# Shaping a minibinder for an Oscillibacter TetR-type protein

The starting design is a 66-residue minibinder that rests two helices against its target, an HTH TetR-type domain-containing protein from Oscillibacter.

Target: MQRALKGTRTKRKLADALKDLLETRPLERVRVHHLTDLCEIHRQTFYYHFADVYQLFDWSVQEDGAELAARLAASPGWREALETLLQAIPPRRGWFLAVLNQASPESRQAFFDGLLAPIAEKAGISGPGGVSAILLSLLEKWIRDGCGPVPEGMAVLLEQMTDRPGREESGVPG

Starting binder: MPPPSSEEELRELLEEFAESLEYGGVSPNDPTLQRRFLRRLAAIADNEEEAERFRRIFLAFVRQQQ

The two are predicted to dock like this:
Amino acid sequence: MQRALKGTRTKRKLADALKDLLETRPLERVRVHHLTDLCEIHRQTFYYHFADVYQLFDWSVQEDGAELAARLAASPGWREALETLLQAIPPRRGWFLAVLNQASPESRQAFFDGLLAPIAEKAGISGPGGVSAILLSLLEKWIRDGCGPVPEGMAVLLEQMTDRPGREESGVPG
Amino acid sequence: MPPPSSEEELRELLEEFAESLEYGGVSPNDPTLQRRFLRRLAAIADNEEEAERFRRIFLAFVRQQQ
Repeated sequence: MQRALKGTRTKRKLADALKDLLETRPLERVRVHHLTDLCEIHRQTFYYHFADVYQLFDWSVQEDGAELAARLAASPGWREALETLLQAIPPRRGWFLAVLNQASPESRQAFFDGLLAPIAEKAGISGPGGVSAILLSLLEKWIRDGCGPVPEGMAVLLEQMTDRPGREESGVPG
Repeated sequence: MPPPSSEEELRELLEEFAESLEYGGVSPNDPTLQRRFLRRLAAIADNEEEAERFRRIFLAFVRQQQ
């Protein structure tokens, strides 16, 4: 069941402006007036929805993370889900970096688990666990390195785990 | 037009903090709010001495809000 929240359109405008600003500056240097100027709204409208920039950021992590996770879960297979994820990151690299660096440990974990677990599940890998951690490590390196050439290791790992005879309950290769 | 000084940025951040308390309904003693704000202060400071001075100013400002 999808949740529809009142005021979501204004919150969406603010989150999009935040993501634009994060492409050129860290979260610590984002100000409320930068956001309200870009969105052409008054500061009081911002504070009606969010107490500060970090609450807006937290909202974007939850809402946009859930939306992306839903797209990945709806994909026909793990290859399509992985491609969708890898295409979504470079246009919003600054925002993904902010999730890695600035989200609470709980929010960061929930965000990336929500993205990677459906991919692993579609690959037939049972249970959350070590495969998600390995995929996250590869993804984090790719993001921090500037979203250059897509790391082949992610697809190779998932392919090897999917195609092995006698699919075992091992969550960690090696 | 010259970029804002770190002192001017400090004033802007303290004003924003006050607005968050007044309009956003957050507690000045919220440890998450304080940690996040201290990171913002460190980011605008030109050096370690200035960062420590900004920290002291902020903590004094927080006490005044109680």

On the binder's first helix, E9 forms salt bridges with target R29 and R31, E16 hydrogen-bonds to the backbone of target V32, and E19 pairs with target R43. The second helix lies across target E28 and Y54. All structures and binding outcomes here are predictions from modeled complexes, not measurements. Each step changes the incumbent, the best binder so far, and is judged against it.

## Step 1: L13->V + R36->N

Binder L13 leans on target R31, while R36 lies against target Y54 and pairs with D58. Can both be shorter?

Result: The pair is computed to be strongly unfavorable. No reliable binding arrangement emerges, so neither change can be singled out.

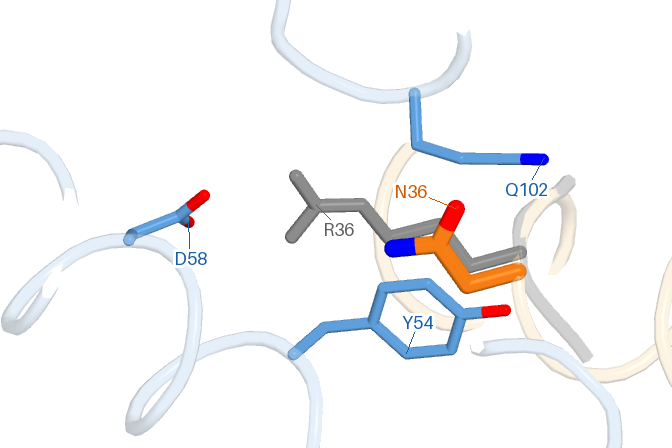
R36->N overlaid on the earlier pose, with the old side chain gray, the new one orange, and target Y54, D58 and Q102 blue. Here and below, any dashes link polar atoms that lie close in one sampled model; the discussion ignores those that don't recur across predictions.

## Step 2: E19->D + R40->L

Binder E19 engages target R43 and Y47; binder R40 touches target E28 and Y54 and hydrogen-bonds to the V30 backbone. How do a shorter acid and a leucine fare?

Result: The calculation heavily disfavors them, and placement is uncertain. Lost reach or lost polarity could be responsible.

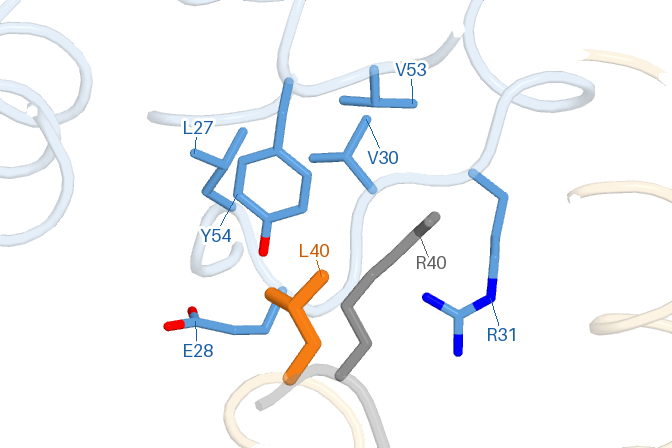
R40->L overlaid on the earlier pose, near target E28, V30 and Y54.

## Step 3: S20->F + R40->A

Binder S20 and R40 hydrogen-bond to the target backbone at A51 and V30, respectively. What if both become nonpolar?

Result: This is predicted to be very damaging. The binder finds no convincing seat, perhaps because phenylalanine crowds one site or alanine leaves the other hollow.

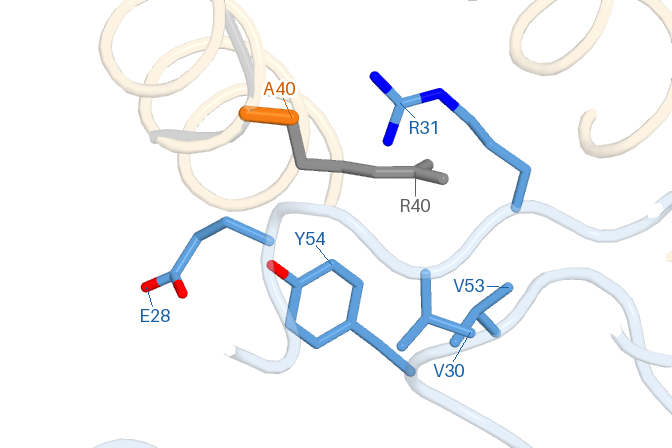
R40->A overlaid on the earlier pose, near target V30 and Y54.

## Step 4: D30->N + R36->Y

Binder D30, in a loop, makes no lasting contact, whereas R36 meets target Y54 and D58. What follows from neutralizing both?

Result: The variant is far inferior by the score. Its position is doubtful, though tyrosine's inability to form the salt bridge might contribute.

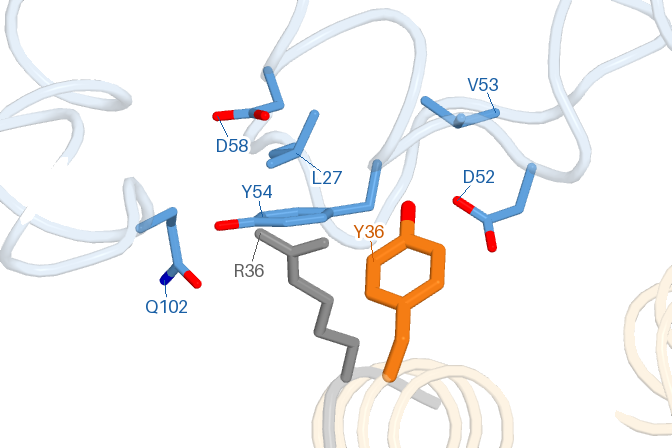
R36->Y beside target D52, Y54 and D58.

## Step 5: L13->V + E16->T

Binder L13 touches target R31, and E16 holds the target V32 backbone. Do compact, branched residues suit these sites?

Result: They are strongly disfavored by the calculation. V13 only grazes target Y54, and T16 brushes target R31 and D52. The binder shifts, its E12 and E15 replacing E9 at target R29 and R31, while E19 loses its bridge to target R43. The longer originals may keep the helix in register.

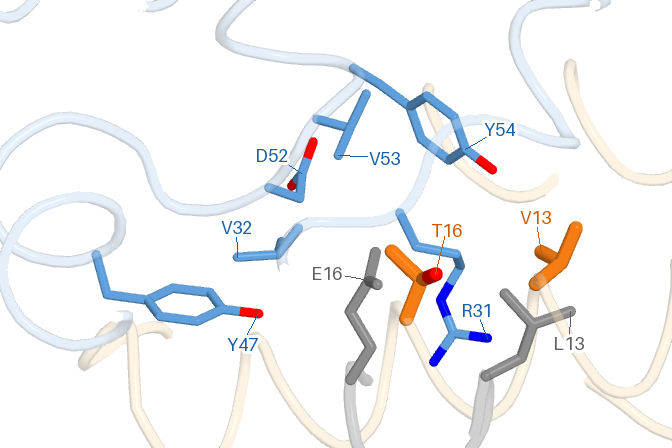
L13->V + E16->T among target R31, V32, D52 and Y54.

## Step 6: R36->A + R40->E

Both binder arginines lie on target Y54, with target D58 and E28 alongside. What happens when one is trimmed and the other reverses charge?

Result: The effect is computed to be highly unfavorable, with no dependable fit. Lost packing or repulsion from target E28 are plausible causes.

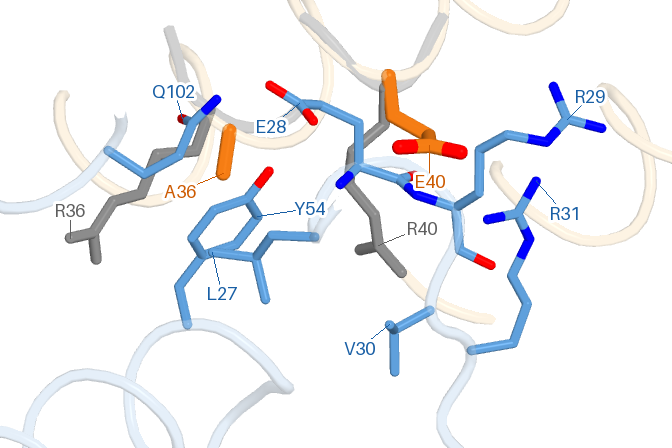
R36->A + R40->E overlaid on the earlier pose, near target E28, R31 and Y54.

## Step 7: R36->K + A43->D

Binder R36 pairs with target D58; A43 nestles against target E28, its backbone bonding to target R29. Will lysine and aspartate serve?

Result: They are predicted to be severely damaging, and the placement is unresolved. An acid beside target E28 is suspect, although lysine is not tested alone.

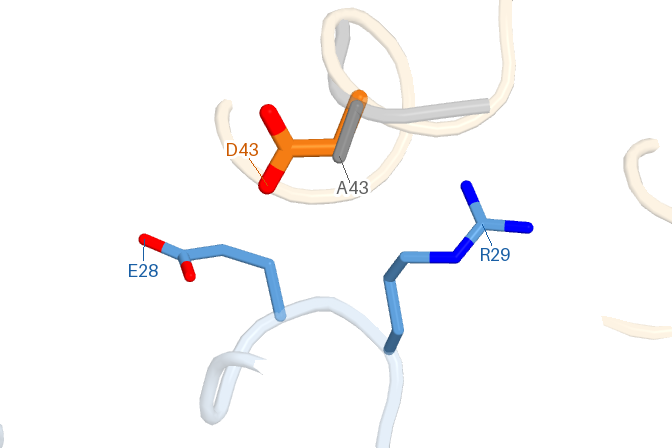
A43->D overlaid on the earlier pose, near target E28 and R29.

## Step 8: E9->D + E16->Q

Binder E9 bridges target R29 and R31, and E16 bonds to target V32. How much do conservative changes matter here?

Result: The design is much inferior by the score. D9 reaches only target R29, while Q16 moves to the target V30 backbone and R31. The shifted binder also loses its links to target D58 and Q102. Glutamate's length and charge may both matter.

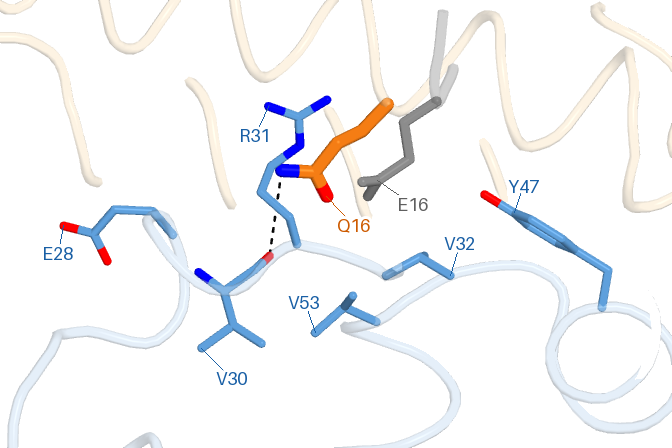
E16->Q beside target V30, R31 and V32.

## Step 9: E12->R + R40->Q

Binder E12 skims target H33, while R40 sits on target E28 and Y54, near the like-charged R31. What does relocating a positive charge do?

Result: The calculation sharply disfavors it and yields no trustworthy arrangement. Binder R12 might be repelled by the target's arginines, but the changes are not separated.

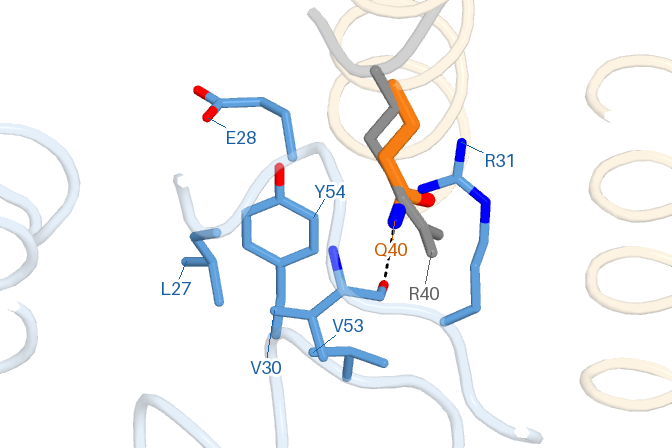
R40->Q beside target E28, R31 and Y54.

## Step 10: R36->N + I44->V

Binder R36 contacts target Y54 and D58, and I44 lightly brushes target R29 and R31. How do smaller residues compare?

Result: The pair is computed to be favorable and replaces the starting design as incumbent. N36 keeps target Y54 and hydrogen-bonds to D52, while V44 stays peripheral. Binder Y23 gains target Q44, and binder L33 gains target D52, suggesting a closer fit. Neither change is isolated, but N36's presence here casts suspicion on L13->V in step 1.

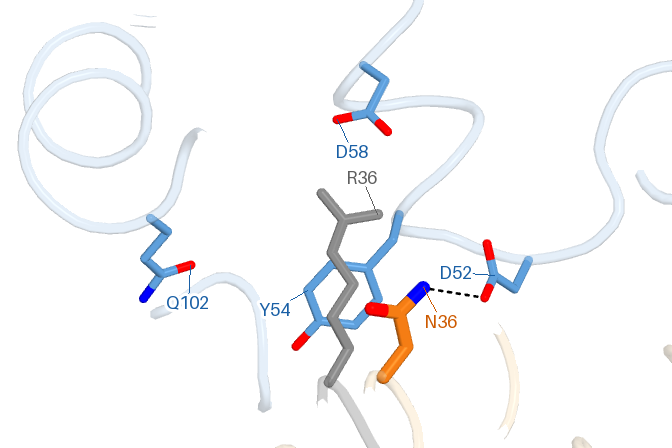
R36->N beside target D52, Y54 and D58.

## Step 11: E16->D + R40->Q

Binder E16 and R40 bond to the target backbone at V32 and V30. Can shorter polar residues stand in?

Result: The variant is inferior by the score. Q40 retains the backbone bond and packing, but D16 turns to target R43 and Y47. The binder slides, and its E19 loses the hydrogen bond to target Y47. Aspartate probably cannot span the original gap.

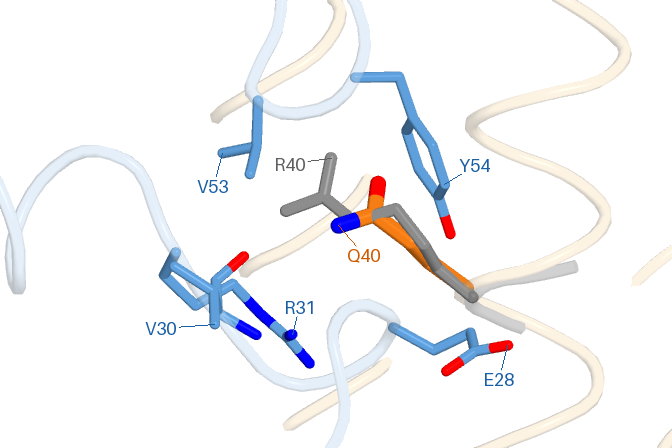
R40->Q beside target E28, V30 and Y54.

## Step 12: E16->F + Y23->L

Binder E16 grips target V32, and Y23 rests on target Q44 and Y47. What do purely hydrophobic replacements bring?

Result: They are predicted to be highly damaging, leaving no credible docking. Phenylalanine's side chain cannot replace the hydrogen bond, a possible cause.

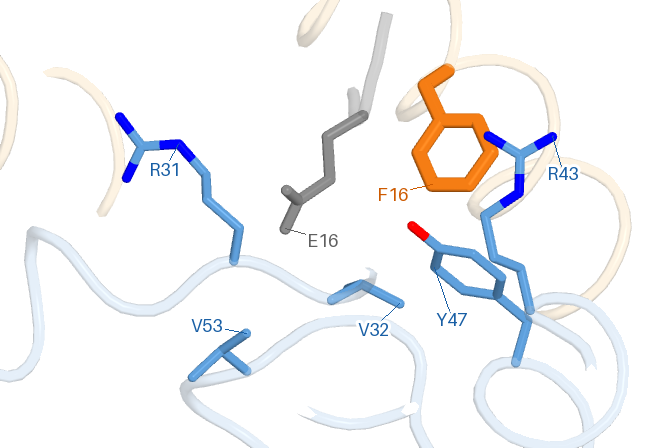
E16->F overlaid on the earlier pose, near target V32 and Y47.

## Step 13: N36->R + R39->F

Binder N36 engages target D52 and Y54, while R39 now leans on target E28. What if arginine returns alongside an aromatic ring?

Result: This is disfavored by the calculation. R36 regains target D58 and F39 keeps target E28, but target D52 loses both the hydrogen bond and binder L33. Those contacts may be worth more than the salt bridge, though F39 clouds the comparison.

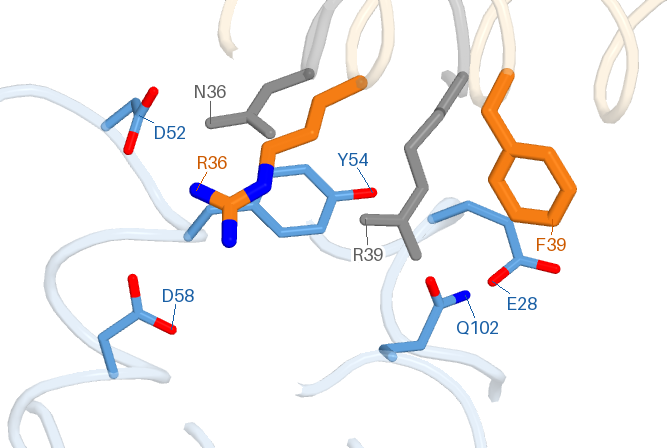
N36->R + R39->F among target E28, D52, Y54 and D58.

## Step 14: E12->Q + R39->M

Binder E12 grazes target R31 and H33, and R39 lies against target E28. Do their charges matter?

Result: The neutral pair is computed to be very unfavorable. Q12 hydrogen-bonds to target R31, while M39 leaves target E28 and scarcely reaches Y54 and Q102. These modest differences do not explain so large a drop.

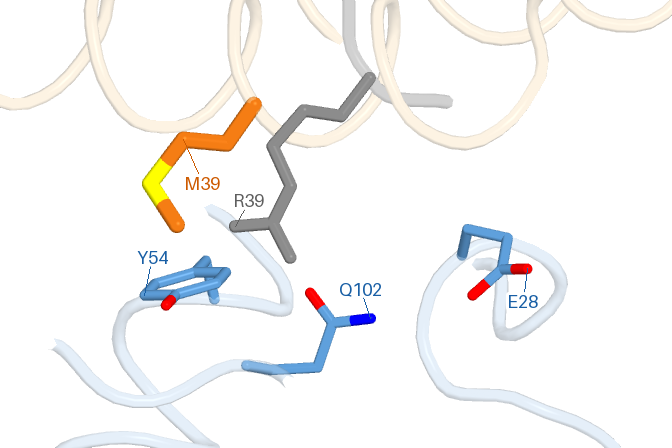
R39->M near target E28, Y54 and Q102.

## Step 15: N36->H + R40->L

Binder N36 and R40 share target Y54 and bond to target D52 and V30, respectively. Can histidine and leucine take over?

Result: By the score, they are far inferior, and no clear binding mode appears. Disrupted hydrogen bonding is one possibility.

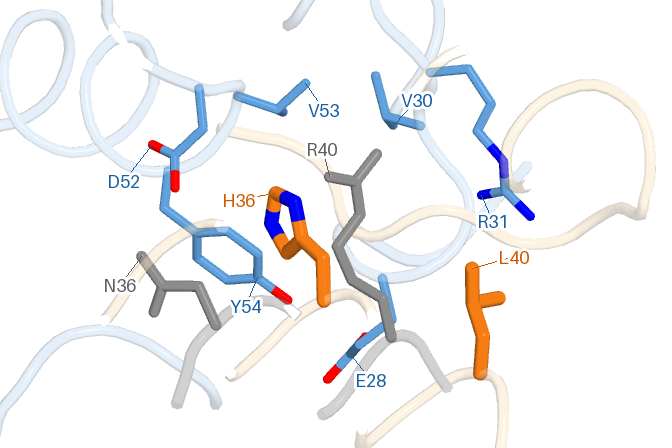
N36->H + R40->L overlaid on the earlier pose, near target V30, D52 and Y54.

## Step 16: R39->Y + R40->Y

Both binder arginines press on target E28. How does this surface receive neighboring tyrosines?

Result: The calculation strongly disfavors them. The binder sits differently, with Y39 on target Q109 and Y40 on target G129, suggesting that the rings fit the original site poorly.

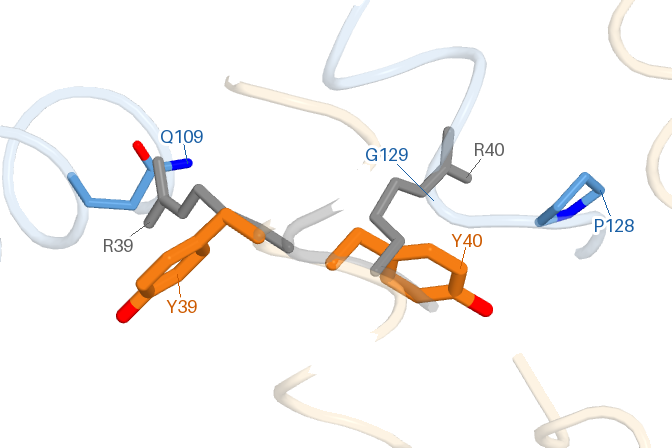
R39->Y + R40->Y near target Q109 and G129, with the old binder overlaid on the new pose.

## Step 17: E9->V + E16->R

Binder E9 pairs with target R29 and R31, and E16 bonds to target V32. What does a less acidic helix do?

Result: It is predicted to be severely damaging, with no settled placement. The changes likely remove attraction to the target's arginines and add repulsion.

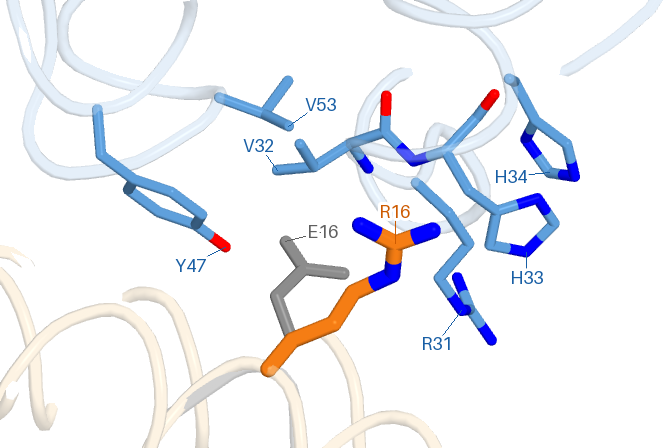
E16->R overlaid on the earlier pose, near target R31, V32 and H33.

## Step 18: E19->D + Y23->D

Binder E19 engages target R43 and Y47, and Y23 covers target Q44 and Y47. How do aspartates fare near that arginine?

Result: They are computed to be strongly unfavorable. Both pair with target R43 and touch Y47, but the Y47 hydrogen bond and Q44 packing disappear. Extra charge apparently cannot replace reach and aromatic surface.

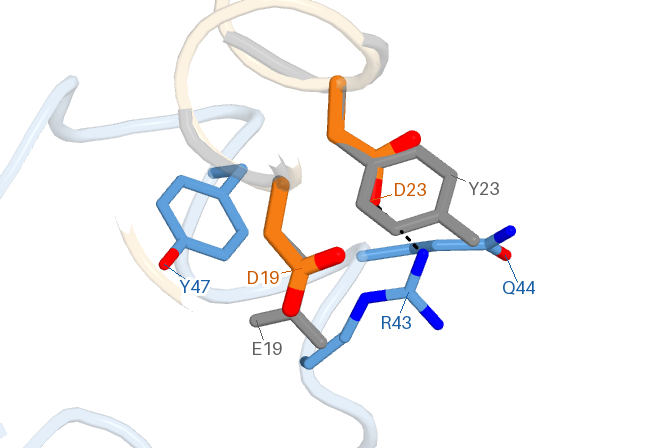
E19->D + Y23->D beside target R43, Q44 and Y47.

## Step 19: F37->H + R40->Q

Binder F37 just brushes target D52; R40 contacts target E28, V30 and Y54, close to R31. What do histidine and glutamine offer?

Result: The pair is predicted to be advantageous and joins the incumbent. H37 has no persistent contact, and Q40 stays on target E28 and Y54 without the V30 bond. Binder S20 and N36 gain packing on target Y47 and D52, respectively. Relieved repulsion from target R31 may help, but Q40 also appears in the disfavored steps 9 and 11, so its partner change seems to matter.

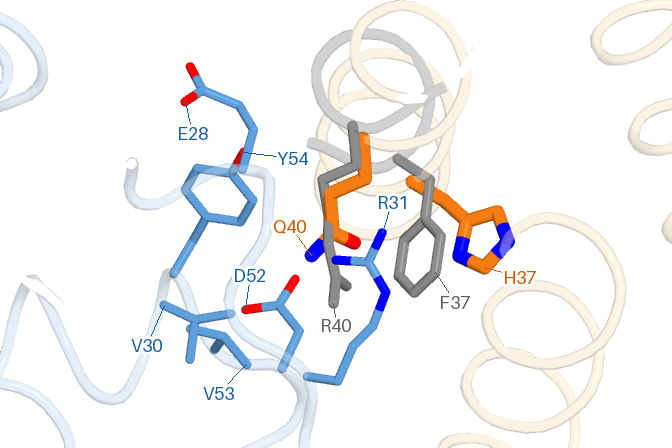
F37->H + R40->Q among target E28, R31, D52 and Y54.

## What this target wants

The best design carries R36->N + F37->H + R40->Q + I44->V. It is far superior to the start by the score, and its interface is modeled with confidence.

Final binder: MPPPSSEEELRELLEEFAESLEYGGVSPNDPTLQRNHLRQLAAVADNEEEAERFRRIFLAFVRQQQ

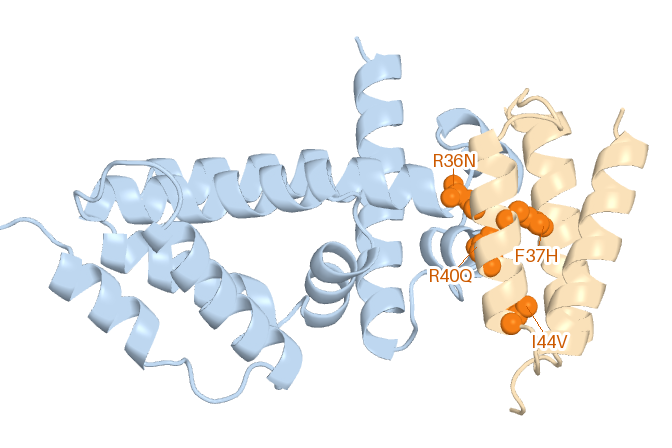
The final complex, with the target pale blue, the binder pale orange, and side chains that differ from the start as orange spheres.

On the binder's first helix, the predictions favor full-length glutamates: E9 for target R29 and R31, E16 for the target V32 backbone, and E19 for target R43. They also favor keeping L13 against target R31, with a small S20 and an aromatic Y23 around target Y47.

On the second helix, they favor neutral amides at 36 and 40, sharing target Y54 and reaching target D52 and E28, respectively. Binder L33 adds packing on target D52, while R39 and the small A43 rest on target E28. Binder H37 and V44 make little direct contact.

The predictions argue against shortening or neutralizing the key glutamates, placing hydrophobic or aromatic residues at 40, and putting acids beside target E28. Because every step pairs its changes, these preferences for individual positions remain inferences.